Designing a nanobody against an Enterococcus DUF1659 domain-containing protein

Our target, a DUF1659 domain-containing protein from Enterococcus: MKTHSQTTLTVQFTKEGEDQAIKQHFANVVAEPTEAQILALGDVVASLAPETVTLDTVIETVAYEYNK

Our starting nanobody, numbered sequentially along the chain: QVQLVESGGGLVQPGGSLRLSCAASGFTIENAFMSWVRQAPGEGFEWVSSILPDGSTQDGDSAKGRFTTSRDDAKNTLYLQMSNLQPEDTGVYYCATVSFYRNGKAKKSWGQGTQVTVSS

Co-folded model of the target and the binder:
Amino acid sequence: MKTHSQTTLTVQFTKEGEDQAIKQHFANVVAEPTEAQILALGDVVASLAPETVTLDTVIETVAYEYNK
Amino acid sequence: QVQLVESGGGLVQPGGSLRLSCAASGFTIENAFMSWVRQAPGEGFEWVSSILPDGSTQDGDSAKGRFTTSRDDAKNTLYLQMSNLQPEDTGVYYCATVSFYRNGKAKKSWGQGTQVTVSS
């Protein structure tokens, strides 16, 4: 039986004056978040540092388990 | 669930110092994006400072040179060290982070705030 185990969202952003991406991981989010939910996450993260951080990407990682 | 509890506010004279604490529970503060914001009487919210997942900080104009944001991962606590406080720094100070509603929608989580009053 295939069951959802975990969805992780990774928010990538850049700081003013930095080239490297900085990542924040959010584990144990709901399975199959909608595009609207993913974009809203980006907006919330951006609001935490409004003038110095630029949202780049949100990466969804989904894990499934196969159980007997 | 995510909970944030601010403390350490109080009455201080101009030029004085305070250290605010933000005790976090329901998540691990290590590598978390967190912010300090404040609200002065009769005004909107003003961004003060943030700590980023890599541990670096970003400061708003009001904080540069006077305030330092740090965290203690072992105590799961965020700090704001404030120095050379002035009357315009008076307000309620909040820490904030990202959390989720049960339906998976992201939201900003805040504590109840701690009052800082700078007055002679």

All structures and effects on binding here are computed, not measured.

We begin with leucine in place of Gln58, in the nanobody's CDR2, and this is predicted to destabilize the complex severely. The glutamine lies against the target's Lys15, while the leucine candidate has no reliable pose. A polar side chain may simply be a better neighbor for that lysine.

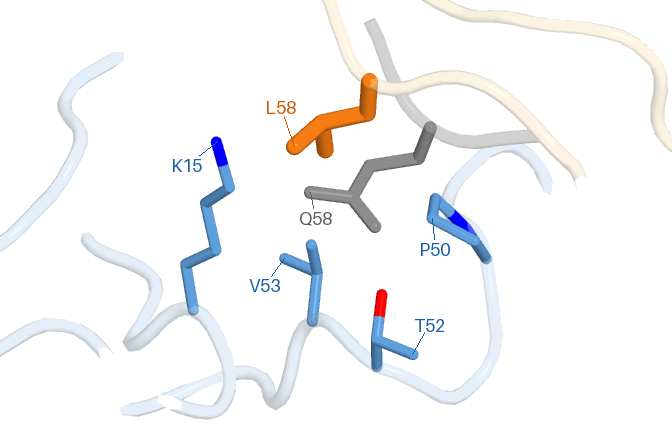
Leucine in place of Gln58 near the target's Lys15 and Thr52, with the old side chain gray, the new one orange and target residues blue. Each close-up shows one of several predicted models, with close polar atoms joined by dashes; the text goes by what most predictions agree on, which may be fewer bonds.

Next comes arginine in place of Val98, in CDR3, which is expected to hurt badly. The valine rests on the target's Phe26, Val44 and Val45. Arginine yields no trustworthy pose, probably because a long, charged side chain is costly to bury among those nonpolar residues.

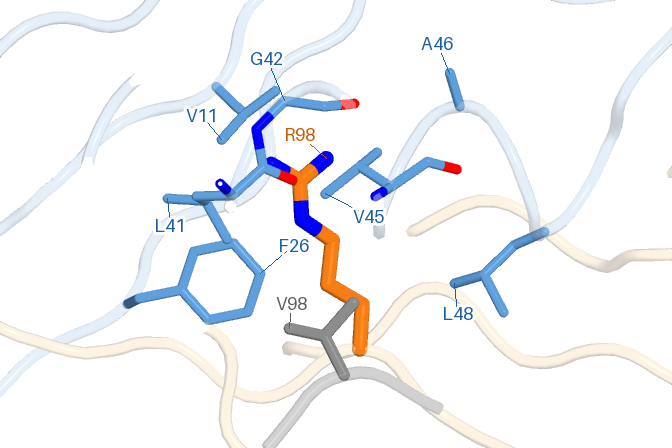
Arginine in place of Val98, overlaid on the earlier pose near the target's Phe26, Leu41 and Val45.

With isoleucine in place of Phe33, in CDR1, the modelled interface improves greatly. Isoleucine keeps the backbone hydrogen bond to the target's Gln24 and the contact with Leu48, but gives up Phe13, Val45, Ala49 and Val53. Meanwhile the nanobody's Ser50, Leu52 and Val98 pick up the target's Ala49, Phe13 and Leu48, respectively, although our Phe100 loses the target's Phe26. Removing the ring may let its neighbors settle closer. This candidate becomes the running best.

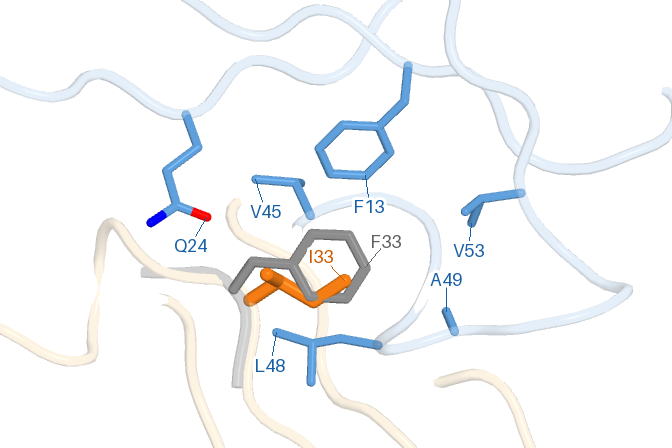
Isoleucine in place of Phe33, beside the target's Phe13, Gln24 and Leu48.

Aspartate in place of Pro53, in CDR2, is predicted to be strongly destabilizing. Proline nestles against the target's Phe13, Ile22 and Lys23, and without it the model cannot place the nanobody with confidence. Its compact ring probably both fits this surface and holds the loop in shape.

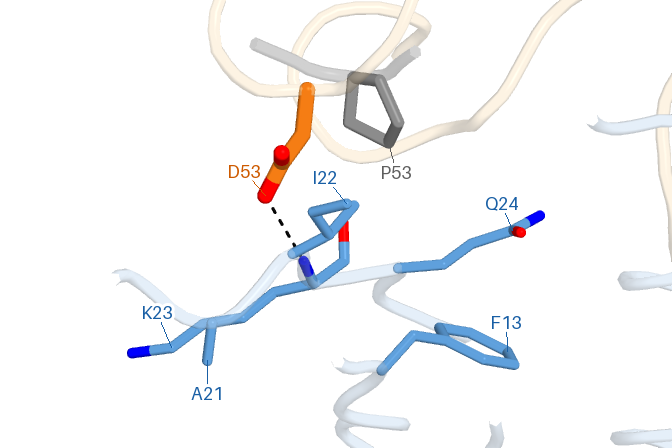
Aspartate in place of Pro53, near the target's Phe13, Ile22 and Lys23.

We return to leucine in place of Gln58, now with Ile33 present, and the modelled interface deteriorates sharply. Glutamine here touches the target's Lys15 and Thr52, whereas leucine keeps only Lys15. The nanobody's Ser50, Leu52 and Pro53 also lose contacts, suggesting that the glutamine helps seat the whole loop.

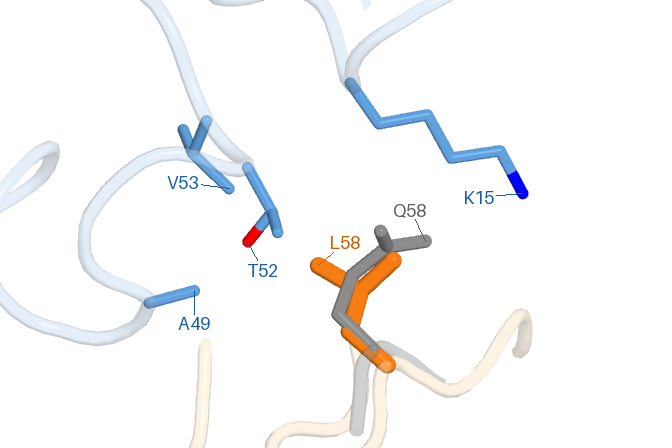
Leucine in place of Gln58, beside the target's Lys15 and Thr52.

Now we pair phenylalanine in place of Ile33 with aspartate in place of Asn103, in CDR3. Together they are expected to hurt considerably. The ring recovers its old contacts, while our Ser50 and Leu52 lose the ones they had gained. Asp103 only grazes the target's Gln37, to which the backbone of Asn103 was hydrogen-bonded. A new hydrogen bond from our Lys108 to the target's Ser47 does not compensate. The earlier comparison makes phenylalanine a likely contributor, but the aspartate's share is unknown.

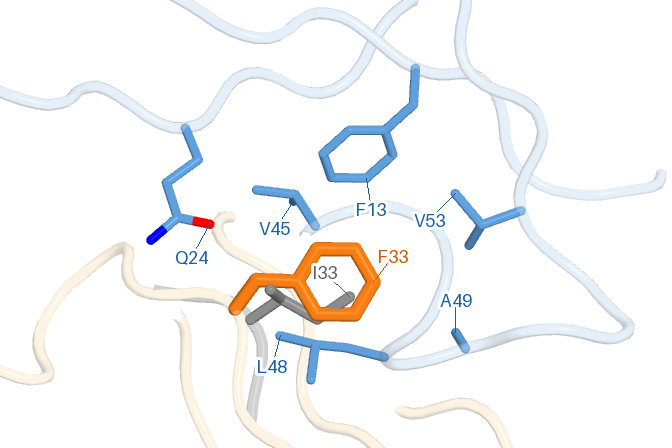
Phenylalanine in place of Ile33, among the target's Phe13, Val45, Leu48 and Val53.

Methionine in place of Ser35, beside CDR1, brings a large predicted loss of stability. Serine hydrogen-bonds to the backbone of the target's Leu48, and the methionine candidate finds no dependable pose. It lacks the hydroxyl for that bond and may be too long for the space.

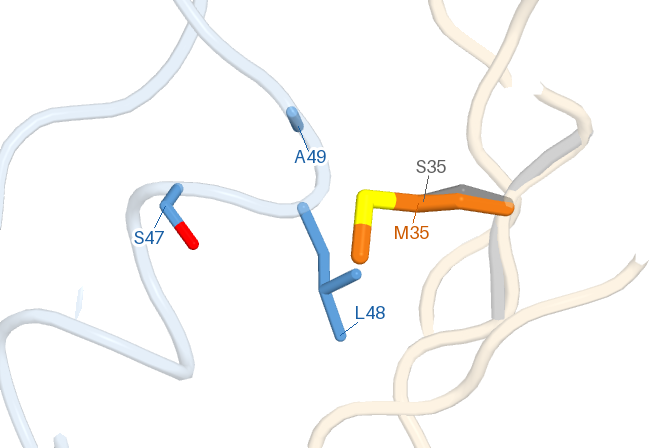
Methionine in place of Ser35, overlaid on the earlier pose near the target's Ser47, Leu48 and Ala49.

Take valine in place of Ala32, in CDR1, together with tyrosine in place of Phe100, in CDR3. The modelled interface deteriorates badly. Ala32 only brushes the target's Gln24, while Phe100 sits against its Leu9, Val29 and Leu41. A hydroxyl could be unwelcome in that greasy patch, but with paired mutations and no reliable pose, we cannot assign the loss.

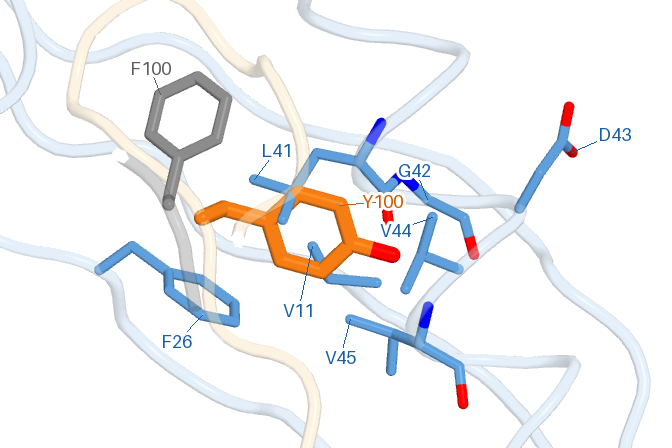
Tyrosine in place of Phe100, overlaid on the earlier pose near the target's Phe26, Leu41 and Val45.

Isoleucine in place of Arg102, in CDR3, leaves predicted stability essentially unchanged. Either side chain merely skims the target's Asn28 and Val30, so the charge seems to matter little. The running best keeps its arginine.

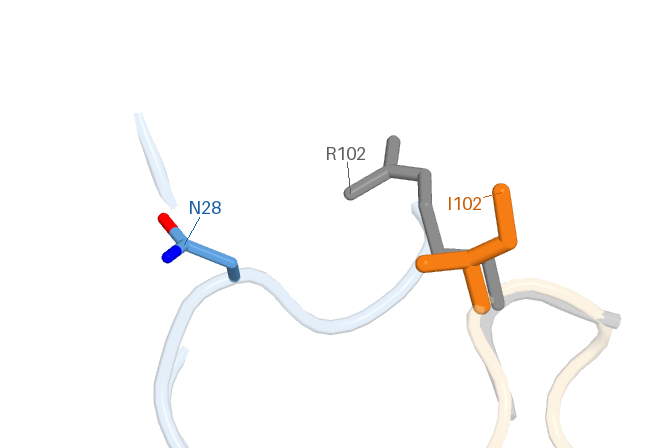
Isoleucine in place of Arg102, near the target's Asn28.

Then we try tyrosine in place of both Leu52, in CDR2, and Arg102. The pair is predicted to destabilize the complex greatly. Leu52 fits against the target's Phe13, Lys15 and Val53, Arg102 is peripheral, and the candidate has no credible pose. Crowding at position 52 is plausible, though neither tyrosine is tested alone.

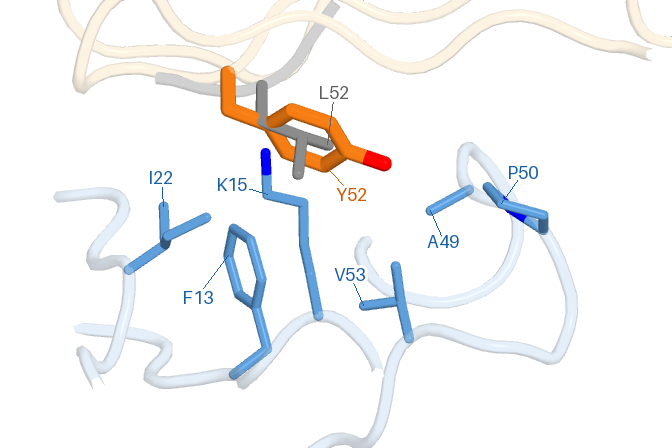
Tyrosine in place of Leu52, near the target's Phe13, Lys15 and Val53.

Threonine in place of Ala32, combined with tyrosine in place of Pro53, is expected to do substantial harm. The alanine's contact with the target's Gln24 is marginal, whereas proline lies snugly on its Phe13, Ile22 and Lys23. The new pose is uncertain. Losing proline could be enough, but threonine may contribute too.

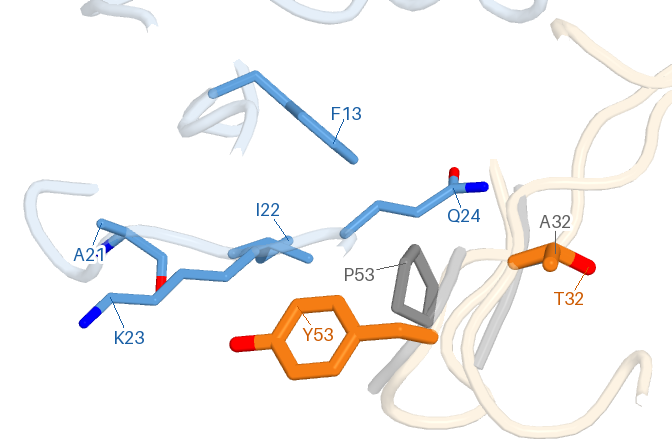
Tyrosine in place of Pro53 and threonine in place of Ala32, overlaid on the earlier pose near the target's Phe13, Ile22 and Gln24.

With arginine in place of Pro53, the modelled interface deteriorates drastically. No convincing pose replaces proline's fit against the target's Phe13, Ile22 and Lys23. Since both charges fare poorly here, the likelier explanation is the loss of proline's shape and rigidity.

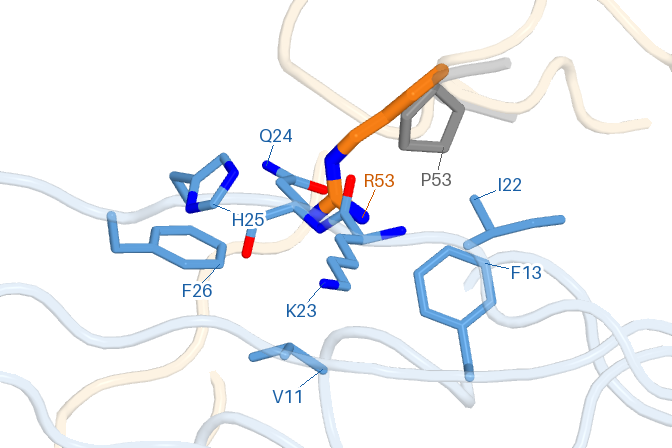
Arginine in place of Pro53, overlaid on the earlier pose near the target's Phe13, Ile22 and Lys23.

What about proline in place of Ser56, also in CDR2? It is predicted to destabilize the complex markedly. Serine hydrogen-bonds to the target's Lys15, and with proline the placement becomes unreliable. Proline has no hydroxyl to offer and may also distort the loop.

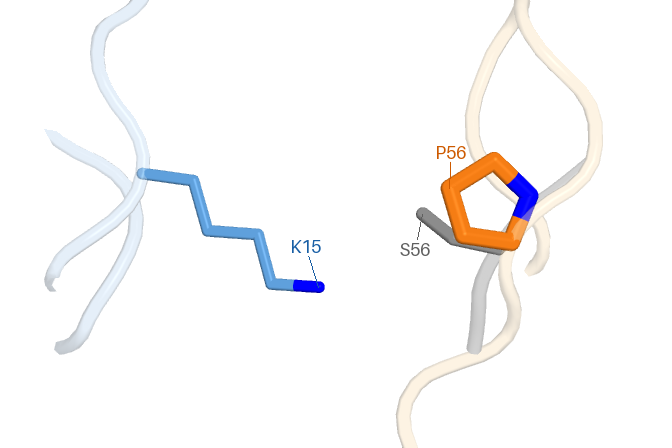
Proline in place of Ser56, near the target's Lys15.

Asparagine in place of Leu52 is expected to hurt a great deal. Leucine's contacts with the target's Phe13, Lys15 and Val53 give way to an uncertain pose. Asparagine is similar in size but polar, which suggests that this spot needs nonpolar surface.

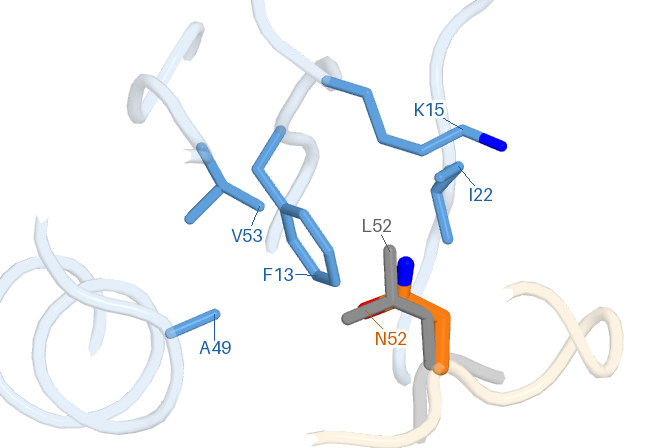
Asparagine in place of Leu52, overlaid on the earlier pose near the target's Phe13, Lys15 and Val53.

Leucine in place of Phe100 and glutamate in place of Lys105, both in CDR3, are together predicted to stabilize the complex. Leucine retains the target's Val29 and Leu41 and trades Leu9 for Phe26. Glu105 lightly touches the target's Gln37, where lysine had no lasting contact. Better hydrophobic fit is a possible reason, but the charge reversal could also matter. Both mutations enter the running best.

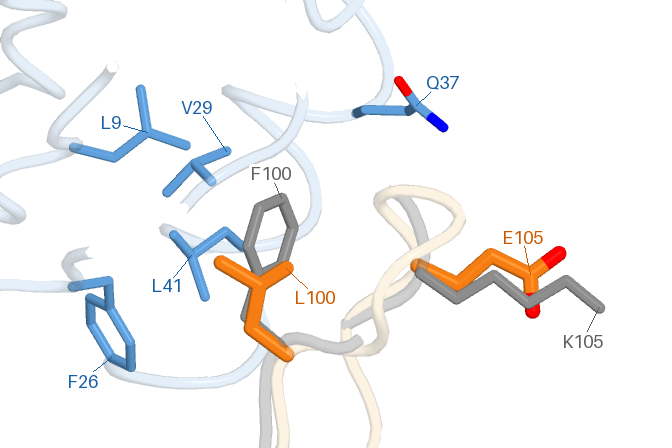
Leucine in place of Phe100 and glutamate in place of Lys105, near the target's Phe26, Val29, Gln37 and Leu41.

With leucine in place of Ala106, in CDR3, the modelled interface deteriorates steeply. Alanine touches the target's Leu41 and Val44, and leucine exchanges Val44 for Phe26. Although our Ser35 and Lys108 gain interactions, our Leu100 loses the target's Leu41, and our Pro53 loses its hold on Lys23 and Gln24. The extra bulk seems to push the nanobody out of position.

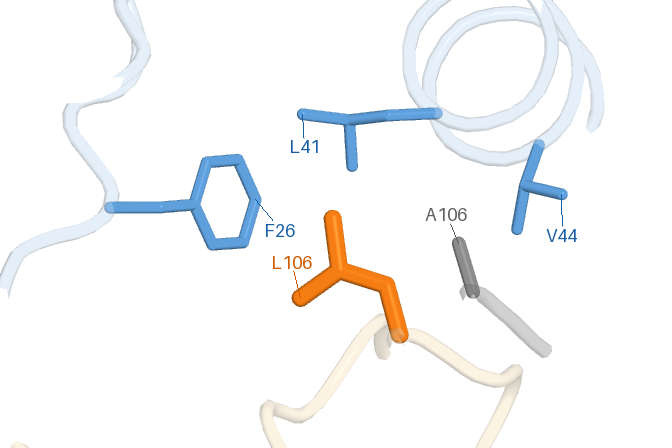
Leucine in place of Ala106, beside the target's Phe26, Leu41 and Val44.

Threonine in place of Ser56 is expected to make little difference. It preserves the hydrogen bond to the target's Lys15, so the hydroxyl appears to count and the extra methyl to be tolerated. The running best keeps serine.

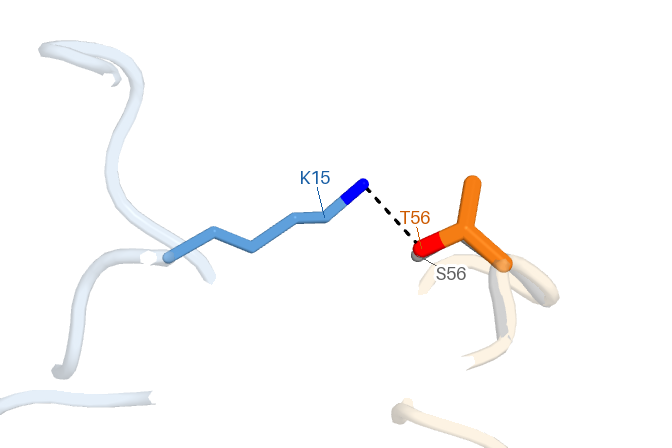
Threonine in place of Ser56, beside the target's Lys15.

The best design overall therefore carries Ile33, Leu100 and Glu105. It is predicted to form a much more stable complex than the starting nanobody, though its modelled interface is only moderately certain.

Here is its sequence: QVQLVESGGGLVQPGGSLRLSCAASGFTIENAIMSWVRQAPGEGFEWVSSILPDGSTQDGDSAKGRFTTSRDDAKNTLYLQMSNLQPEDTGVYYCATVSLYRNGEAKKSWGQGTQVTVSS

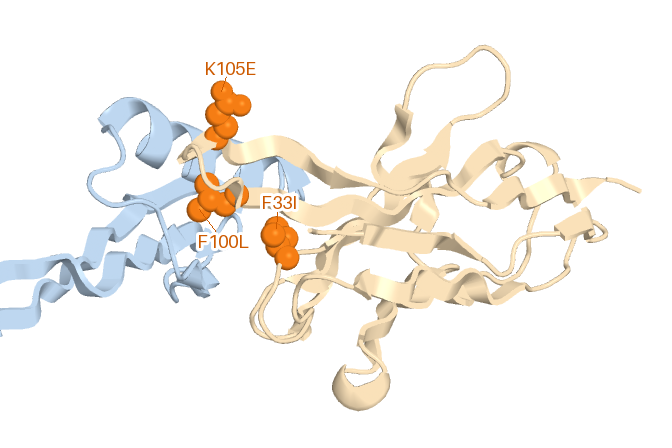
The final complex, with the target pale blue, the nanobody pale orange and side chains that differ from the start as orange spheres.

So what does this target want? The predictions favor modestly sized nonpolar side chains on its hydrophobic face. The nanobody's Ile33 meets the target's Leu48, while our Val98, Leu100 and Ala106 cover the patch formed by the target's Phe26, Val29, Leu41, Val44 and Val45. Against the target's Phe13 and its neighbors, they favor leucine at nanobody position 52 and proline at 53.

Around that core, the predictions favor keeping the polar partners: our Ser35 for the backbone of the target's Leu48, and serine or threonine at 56 with glutamine at 58 for the target's Lys15. Our Trp47, Ser50, Asp54 and Lys108 also make contacts but are never varied. Position 102 accepts arginine or isoleucine, while Leu100 and Glu105 are supported only as a pair.

The models argue against charge at nanobody positions 53 and 98, a polar amide at 52, leucine at 58, proline at 56, and extra bulk at 33, 35 or 106. As position 33 shows, a side chain that touches more of the target can still give a poorer predicted complex.